The target is an antitoxin Xre/MbcA/ParS-like toxin-binding domain-containing protein from Pseudomonadota.

Target sequence: MNQPLFNTVSDDYIGFHKEGVKKVVNFLNFHNNEVSKATGQTVKSIRYDERMPRELKERLEEIGNLINLTANYFQGDLEKTTLWFNTRNPLLGDMSPKEMIAFGRYEKLRKFILNAISGIKP

Starting antibody Fv, with VH and VL each numbered sequentially: VH: EVQLVESGGGLVQPGGSLRLSCAASGFTLSNFLIHWVRQAPGKGLEWVASIVPSDGTTYYADSVKGRFTISADTSKNTAYLQMNSLRAEDTAVYYCARVEHPLSYPFGLAYWGQGTLVTVSS VL: DIQMTQSPSSLSASVGDRVTITCRASQSIGNLLAWYQQKPGKAPKLLIYSASSLQSGVPSRFSGSRSGTDFTLTISSLQPEDFATYYCQQTSSSNPGQGTFGQGTKVEIK

Every structure and binding outcome described here is a computational prediction, not a measurement.

## Variant 1

The starting design serves as the reference. The edits are VH tyrosine 59 to serine, VH phenylalanine 107 to proline and VL serine 93 to aspartate. VH Tyr59 rests on target Pro90, VH Phe107 on target Phe74, Lys80, Leu83 and Trp84, and VL Ser93 on target Thr87 and Arg88.

Predicted binding after these edits is greatly reduced. None of the new residues holds a contact, and hydrogen bonds from VH Leu103 to target Trp84 and VH Ser104 to target Tyr73 disappear. Removing aromatic rings probably leaves hydrophobic surface uncovered.

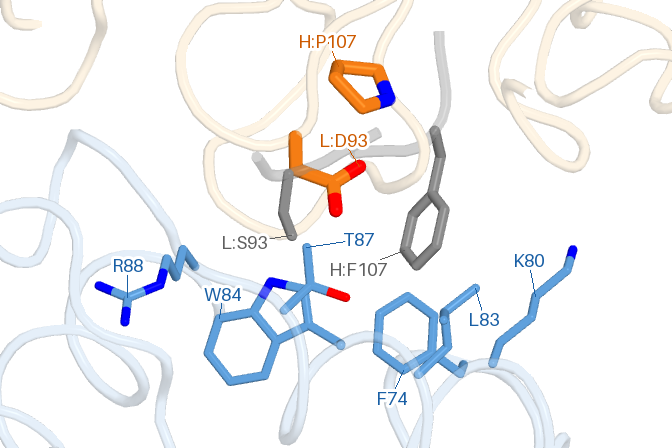
VH phenylalanine 107 to proline and VL serine 93 to aspartate near target Trp84 and Arg88, with old side chains gray, new ones orange and target residues blue. Dashes in these pictures mark polar contacts in a single prediction; the description keeps to bonds found in a majority of the models.

## Variant 2

VH phenylalanine 32 to isoleucine, tyrosine 59 to glycine and tyrosine 105 to arginine accompany VL serine 50 to aspartate. The VH residues respectively graze target Leu91, cover Pro90, and cover Asn89 and Pro90. VL Ser50 brushes target Lys80 and Leu83.

Carrying these edits, the antibody is expected to bind far more weakly than the reference. No reliable complex emerges. Losing the tyrosines over target Pro90 may contribute.

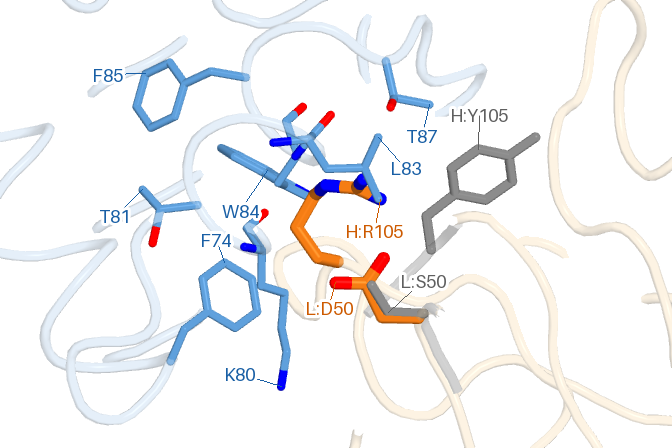
VH tyrosine 105 to arginine and VL serine 50 to aspartate, overlaid on the reference pose near target Lys80 and Trp84.

## Variant 3

This variant combines VH threonine 28 to serine, leucine 33 to tyrosine and proline 106 to glutamate with VL serine 93 to tyrosine. VH Thr28 makes no contact, VH Leu33 meets target Pro90 and Leu91, VH Pro106 meets target Trp84 and Thr87, and VL Ser93 meets target Thr87 and Arg88.

The result is a much looser predicted binder, with no dependable placement on the target. Glutamate may be costly because it brings charge to where proline lay against an aromatic ring.

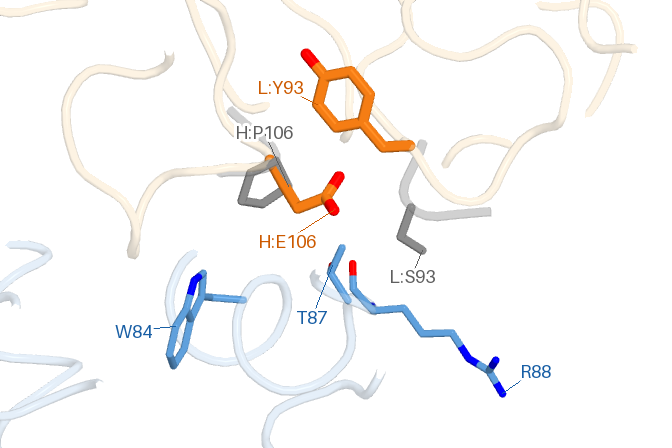
VL serine 93 to tyrosine and VH proline 106 to glutamate, overlaid on the reference pose beside target Trp84, Thr87 and Arg88.

## Variant 4

VH tyrosine 59 to lysine and proline 106 to tyrosine alter residues touching target Pro90 and target Trp84 and Thr87, respectively. VL tyrosine 49 to tryptophan and serine 53 to alanine replace hydrogen-bond partners of target Lys80.

By the model's reckoning, this variant binds more weakly than the reference. VH Lys59 gains a salt bridge to target Asp94, but VH Tyr106 touches only target Thr87. VL Trp49 still lies against target Lys80, yet the hydrogen bonds there are gone, as is that from VH Ser104 to target Tyr73. These losses seem to outweigh the new charge pair.

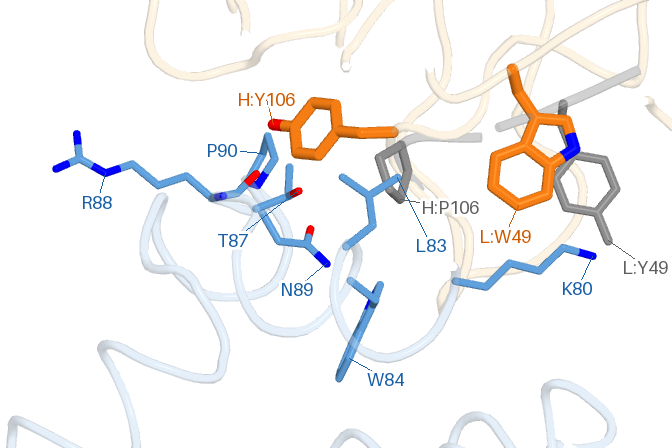
VH proline 106 to tyrosine and VL tyrosine 49 to tryptophan near target Lys80, Trp84 and Thr87.

## Variant 5

The edits are VH phenylalanine 27 to leucine, leucine 33 to proline and tyrosine 59 to threonine, plus VL serine 93 to leucine. VH Phe27 makes no contact. VH Leu33 and Tyr59 cover target Pro90, the leucine also reaching Leu91, while VL Ser93 adjoins target Thr87 and Arg88.

Modelled binding falls sharply, and the pose becomes uncertain. Proline restricts the backbone and could distort CDR-H1.

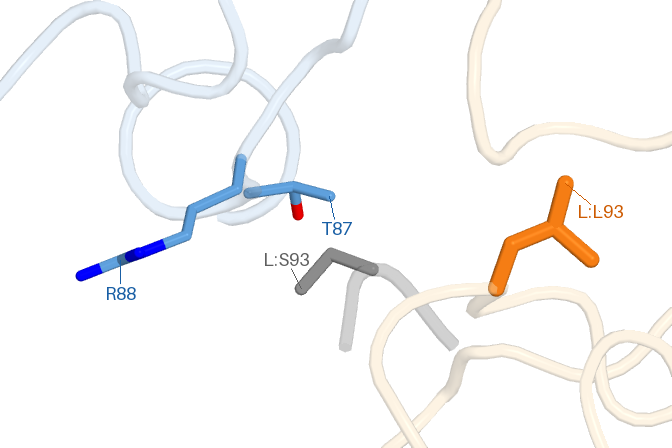
VL serine 93 to leucine, overlaid on the reference pose beside target Thr87 and Arg88.

## Variant 6

VH receives asparagine 31 to phenylalanine, tyrosine 59 to lysine, proline 102 to tyrosine and tyrosine 105 to threonine. The old residues respectively skim target Leu91, touch Pro90, touch Ala116, and cover Asn89 and Pro90.

With these edits, the antibody is predicted to be far weaker than the reference. The model cannot place it with confidence. Exchanging a rigid proline and a large ring may reshape CDR-H3.

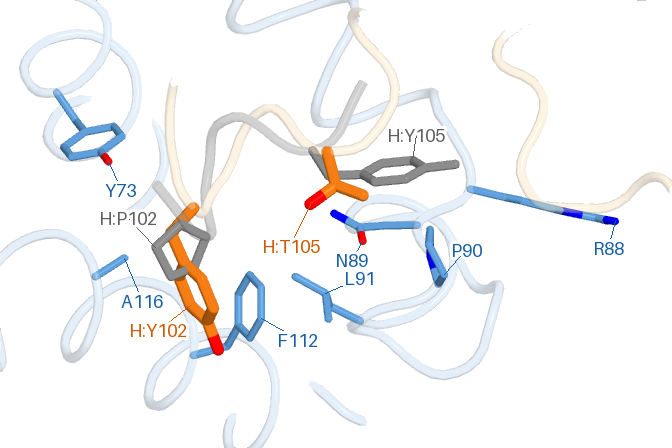
VH proline 102 to tyrosine and tyrosine 105 to threonine near target Pro90 and Ala116.

## Variant 7

VH phenylalanine 107 to methionine joins VL serine 52 to asparagine and serine 93 to tyrosine. VH Phe107 lies against target Phe74, Lys80, Leu83 and Trp84. VL Ser52 has no partner, and VL Ser93 touches target Thr87 and Arg88.

This combination gives a tighter predicted binder and becomes the reference. VH Met107 retains only target Phe74, neither new VL residue makes a lasting contact, and VH Pro106 leaves target Trp84. The contacts do not explain the gain.

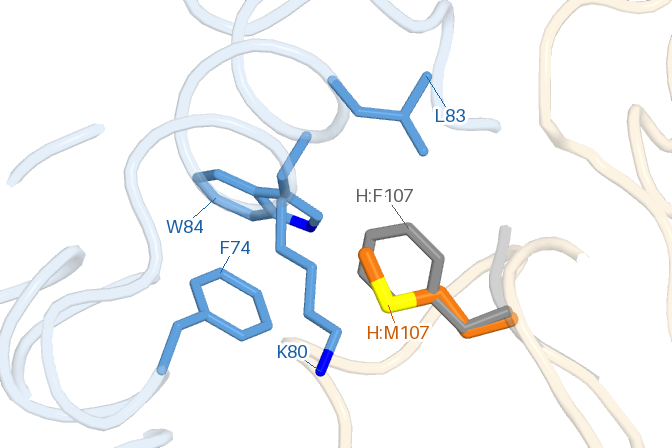
VH phenylalanine 107 to methionine beside target Phe74, Lys80, Leu83 and Trp84.

## Variant 8

VH leucine 33 to isoleucine, valine 52 to threonine and serine 104 to tyrosine come with VL serine 53 to alanine. VH Leu33 and Val52 sit on target Pro90, the leucine also on Leu91. VH Ser104 now only grazes target Tyr73, and VL Ser53 hydrogen-bonds to target Lys80.

The model rates this variant far weaker than the reference and finds no convincing pose. Tyrosine may crowd CDR-H3, and alanine lacks the hydroxyl that held target Lys80.

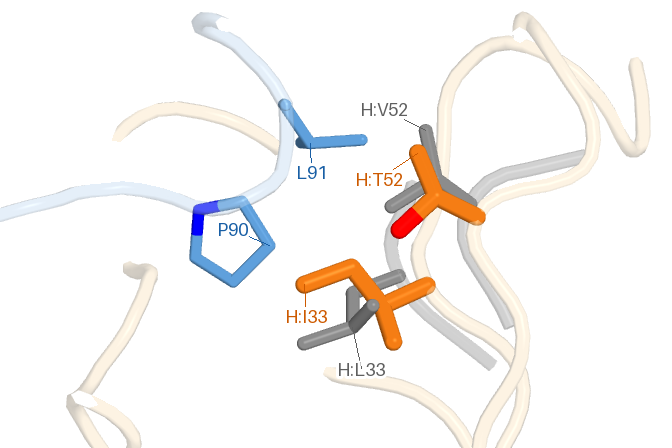
VH leucine 33 to isoleucine and valine 52 to threonine beside target Pro90 and Leu91.

## Variant 9

The edits are VH valine 99 to proline and glycine 108 to glutamate, with VL glycine 30 to serine and alanine 51 to tyrosine. None of the old residues steadily touches the target.

Computed binding improves, making this the reference. Among the new residues, only VL Ser30 makes contact, with target Leu83. However, CDR-H3 rearranges: VH Leu103 gains target Phe112, VH Pro106 leaves target Thr87, and VH Tyr105 moves from target Asn89 and Pro90 onto Trp84, hydrogen-bonding to its backbone. The edits may act indirectly, by reseating this loop.

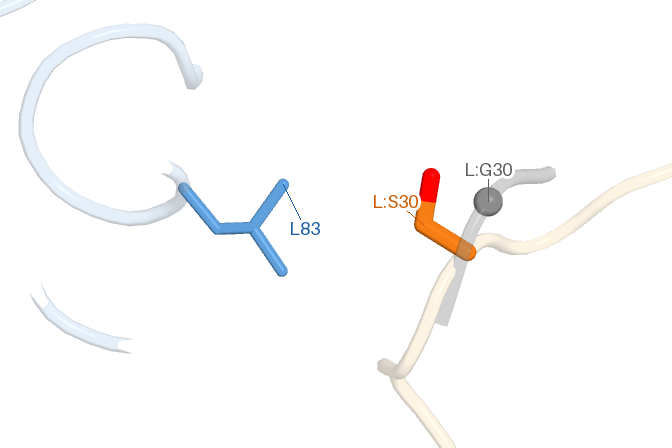
VL glycine 30 to serine beside target Leu83.

## Variant 10

VH proline 106 to leucine accompanies VL asparagine 52 to threonine and tyrosine 93 to aspartate. In the current reference, VH Pro106 touches target Pro90, VL Asn52 hydrogen-bonds to target Lys80, and VL Tyr93 covers target Arg88 and Pro90.

So edited, the antibody is expected to bind much more weakly, and its position is unresolved. Aspartate could in principle pair with target Arg88, but it cannot replace a ring's broad packing surface.

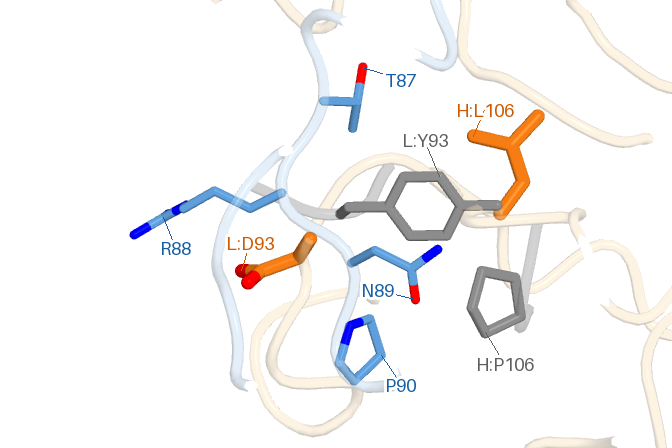
VL tyrosine 93 to aspartate and VH proline 106 to leucine near target Arg88 and Pro90.

## Variant 11

VH receives phenylalanine 27 to tyrosine, threonine 28 to serine and proline 102 to isoleucine. Only the proline has a partner, target Ala116.

The resulting antibody is a far looser binder in the prediction. VH Ile102 keeps target Ala116 and adds Phe112, and VH Leu33 gains target Leu91, while VL Ser30 loses target Leu83. These contacts hardly explain the drop, though proline's rigidity may matter more than extra packing.

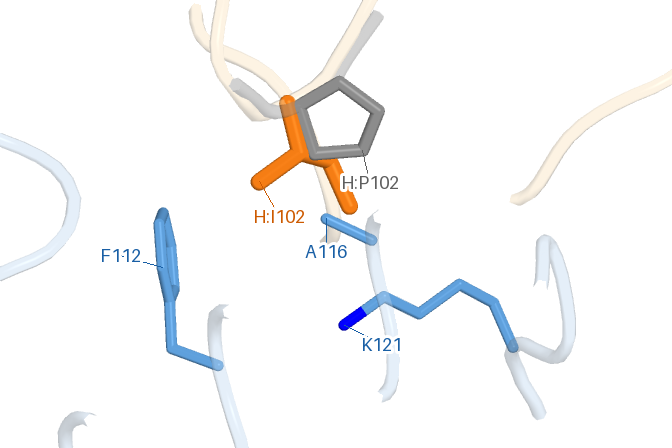
VH proline 102 to isoleucine near target Phe112 and Ala116.

## Variant 12

VH threonine 28 to serine, valine 52 to serine and tyrosine 105 to histidine join VL tyrosine 93 to proline. VH Thr28 makes no contact, and VH Val52 touches target Pro90. VH Tyr105 spans target Leu83, Trp84 and Thr87, and VL Tyr93 covers target Arg88 and Pro90.

By the model's estimate, this variant is weaker than the reference. VL Pro93 adds target Thr87, and VH Tyr59 hydrogen-bonds to target Asp94. But VH Ser52 only skims the target, VH His105 loses the hydrogen bond to the target Trp84 backbone, and both VH His105 and VL Ser30 leave target Leu83. Smaller, more polar side chains probably cover these hydrophobic spots less well.

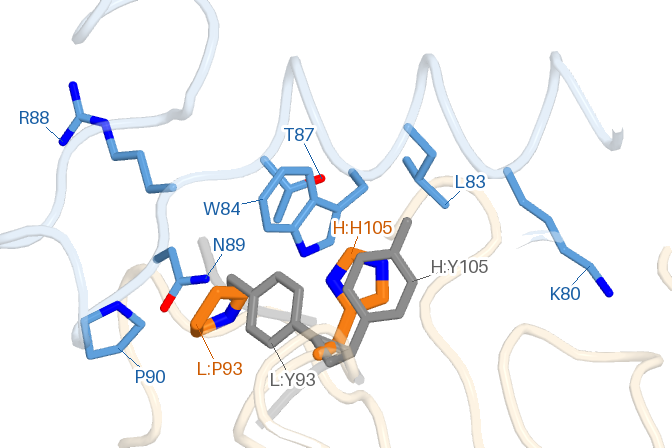
VH tyrosine 105 to histidine and VL tyrosine 93 to proline near target Trp84, Arg88 and Pro90.

## Variant 13

VH leucine 33 to methionine comes with VL asparagine 31 to leucine, serine 53 to aspartate and proline 96 to threonine. The first three old residues respectively touch target Pro90, touch Leu83 and hydrogen-bond to Lys80. VL Pro96 now has no partner.

Predicted binding strengthens, and this variant becomes the reference. VH Met33 keeps target Pro90, and VL Thr96 makes no contact. VL Leu31 spreads across target Glu79, Lys80 and Leu83. Target Lys80 gains a salt bridge with VL Asp53 and a hydrogen bond from the VL Ser50 backbone, while VL Arg66 pairs with target Glu79. Nonpolar packing bordered by complementary charges plausibly suits this helix.

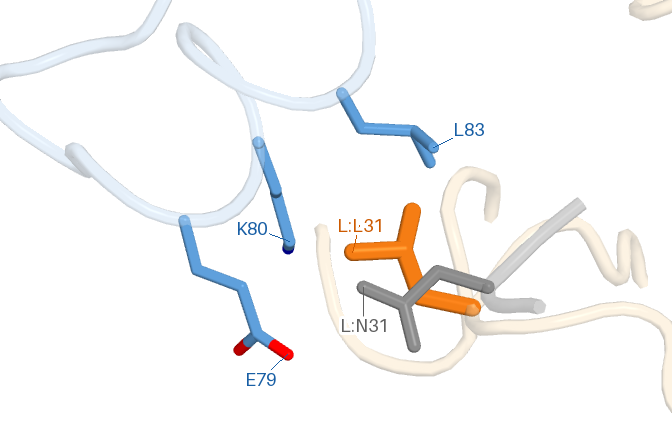
VL asparagine 31 to leucine beside target Glu79, Lys80 and Leu83.

## Variant 14

The edits are VH histidine 101 to phenylalanine, VH leucine 103 to valine and VL asparagine 95 to tyrosine. VH His101 touches target Tyr73 and Ala116, hydrogen-bonding to the latter's backbone. VH Leu103 nestles among target Tyr73, Trp84, Phe112, Ile113, Ala116 and Ile117. VL Asn95 hydrogen-bonds to target Arg88.

Bearing these edits, the antibody is modelled as far weaker than the reference. VH Phe101 touches target Tyr73 and Ile120 but cannot hydrogen-bond through its ring, VH Val103 falls short of target Ile117, and VL Tyr95 makes no contact. Lost polar anchors and an underfilled pocket are likely causes.

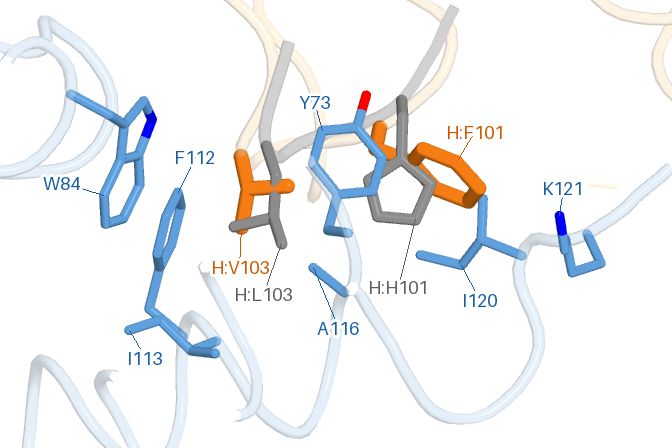
VH leucine 103 to valine and histidine 101 to phenylalanine near target Tyr73, Trp84 and Ala116.

## Variant 15

VL receives serine 30 to glycine, leucine 31 to asparagine, asparagine 52 to serine and asparagine 95 to leucine. The old residues respectively touch target Leu83, span Glu79, Lys80 and Leu83, hydrogen-bond to Lys80, and hydrogen-bond to Arg88.

This set yields a looser predicted binder than the reference. VL Asn31 just brushes target Leu83, and the other new residues make no contact. VL Ser50 also releases target Lys80, and VL Arg66 loses its salt bridge to target Glu79, suggesting that these contacts support one another.

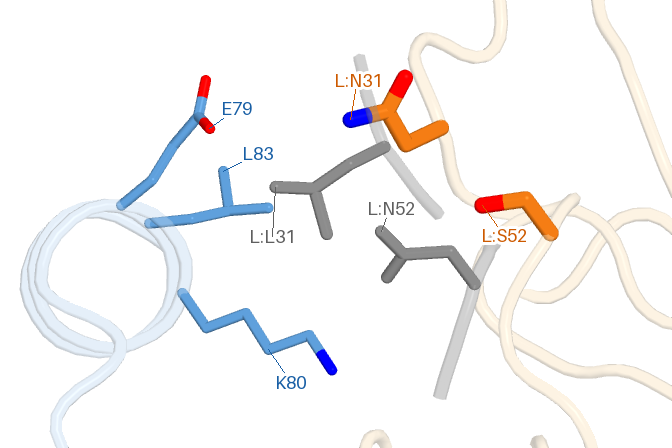
VL leucine 31 to asparagine and asparagine 52 to serine near target Glu79, Lys80 and Leu83.

## What the predictions favor

Variant 13, which also carries the edits of variants 7 and 9, is the best design, with a confidently modelled interface and far stronger predicted binding than the start.

Its sequence: VH: EVQLVESGGGLVQPGGSLRLSCAASGFTLSNFMIHWVRQAPGKGLEWVASIVPSDGTTYYADSVKGRFTISADTSKNTAYLQMNSLRAEDTAVYYCARPEHPLSYPMELAYWGQGTLVTVSS VL: DIQMTQSPSSLSASVGDRVTITCRASQSISLLLAWYQQKPGKAPKLLIYSYNDLQSGVPSRFSGSRSGTDFTLTISSLQPEDFATYYCQQTSYSNTGQGTFGQGTKVEIK

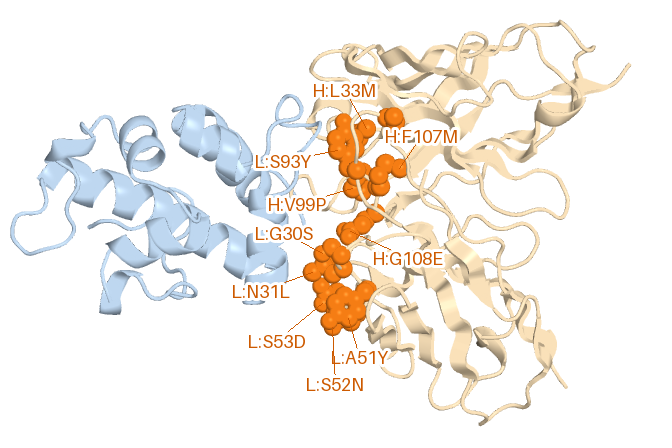
The whole final complex, with the target pale blue, the antibody pale orange and side chains that differ from the start as orange spheres.

Because the edits come in groups, each positional preference is an inference. The predictions favor leucine at VH 103, filling the hydrophobic pocket around target Tyr73, Trp84, Phe112 and Ile117. Around it, they favor hydrogen-bonding side chains: VH His101 to the target Ala116 backbone, VH Ser104 to target Tyr73, and VH Tyr105 to the target Trp84 backbone.

Target Pro90 suits nonpolar cover from VH Met33, VH Val52, VH Pro106 and VL Tyr93, with VL Asn95 holding nearby target Arg88. The target helix bearing Glu79, Lys80 and Leu83 suits packing from VL Ser30, Leu31, Leu32 and Tyr51, edged by polar partners: VL Asn52 and Asp53 for the lysine, and VL Arg66 for the glutamate.

The predictions argue against replacing VH Pro102, Pro106 or Tyr59, although that tyrosine has no steady contact in the best design. They also disfavor shrinking VH Leu103 or Tyr105, placing aspartate at VL 93, and stripping hydrogen-bond partners from target Lys80.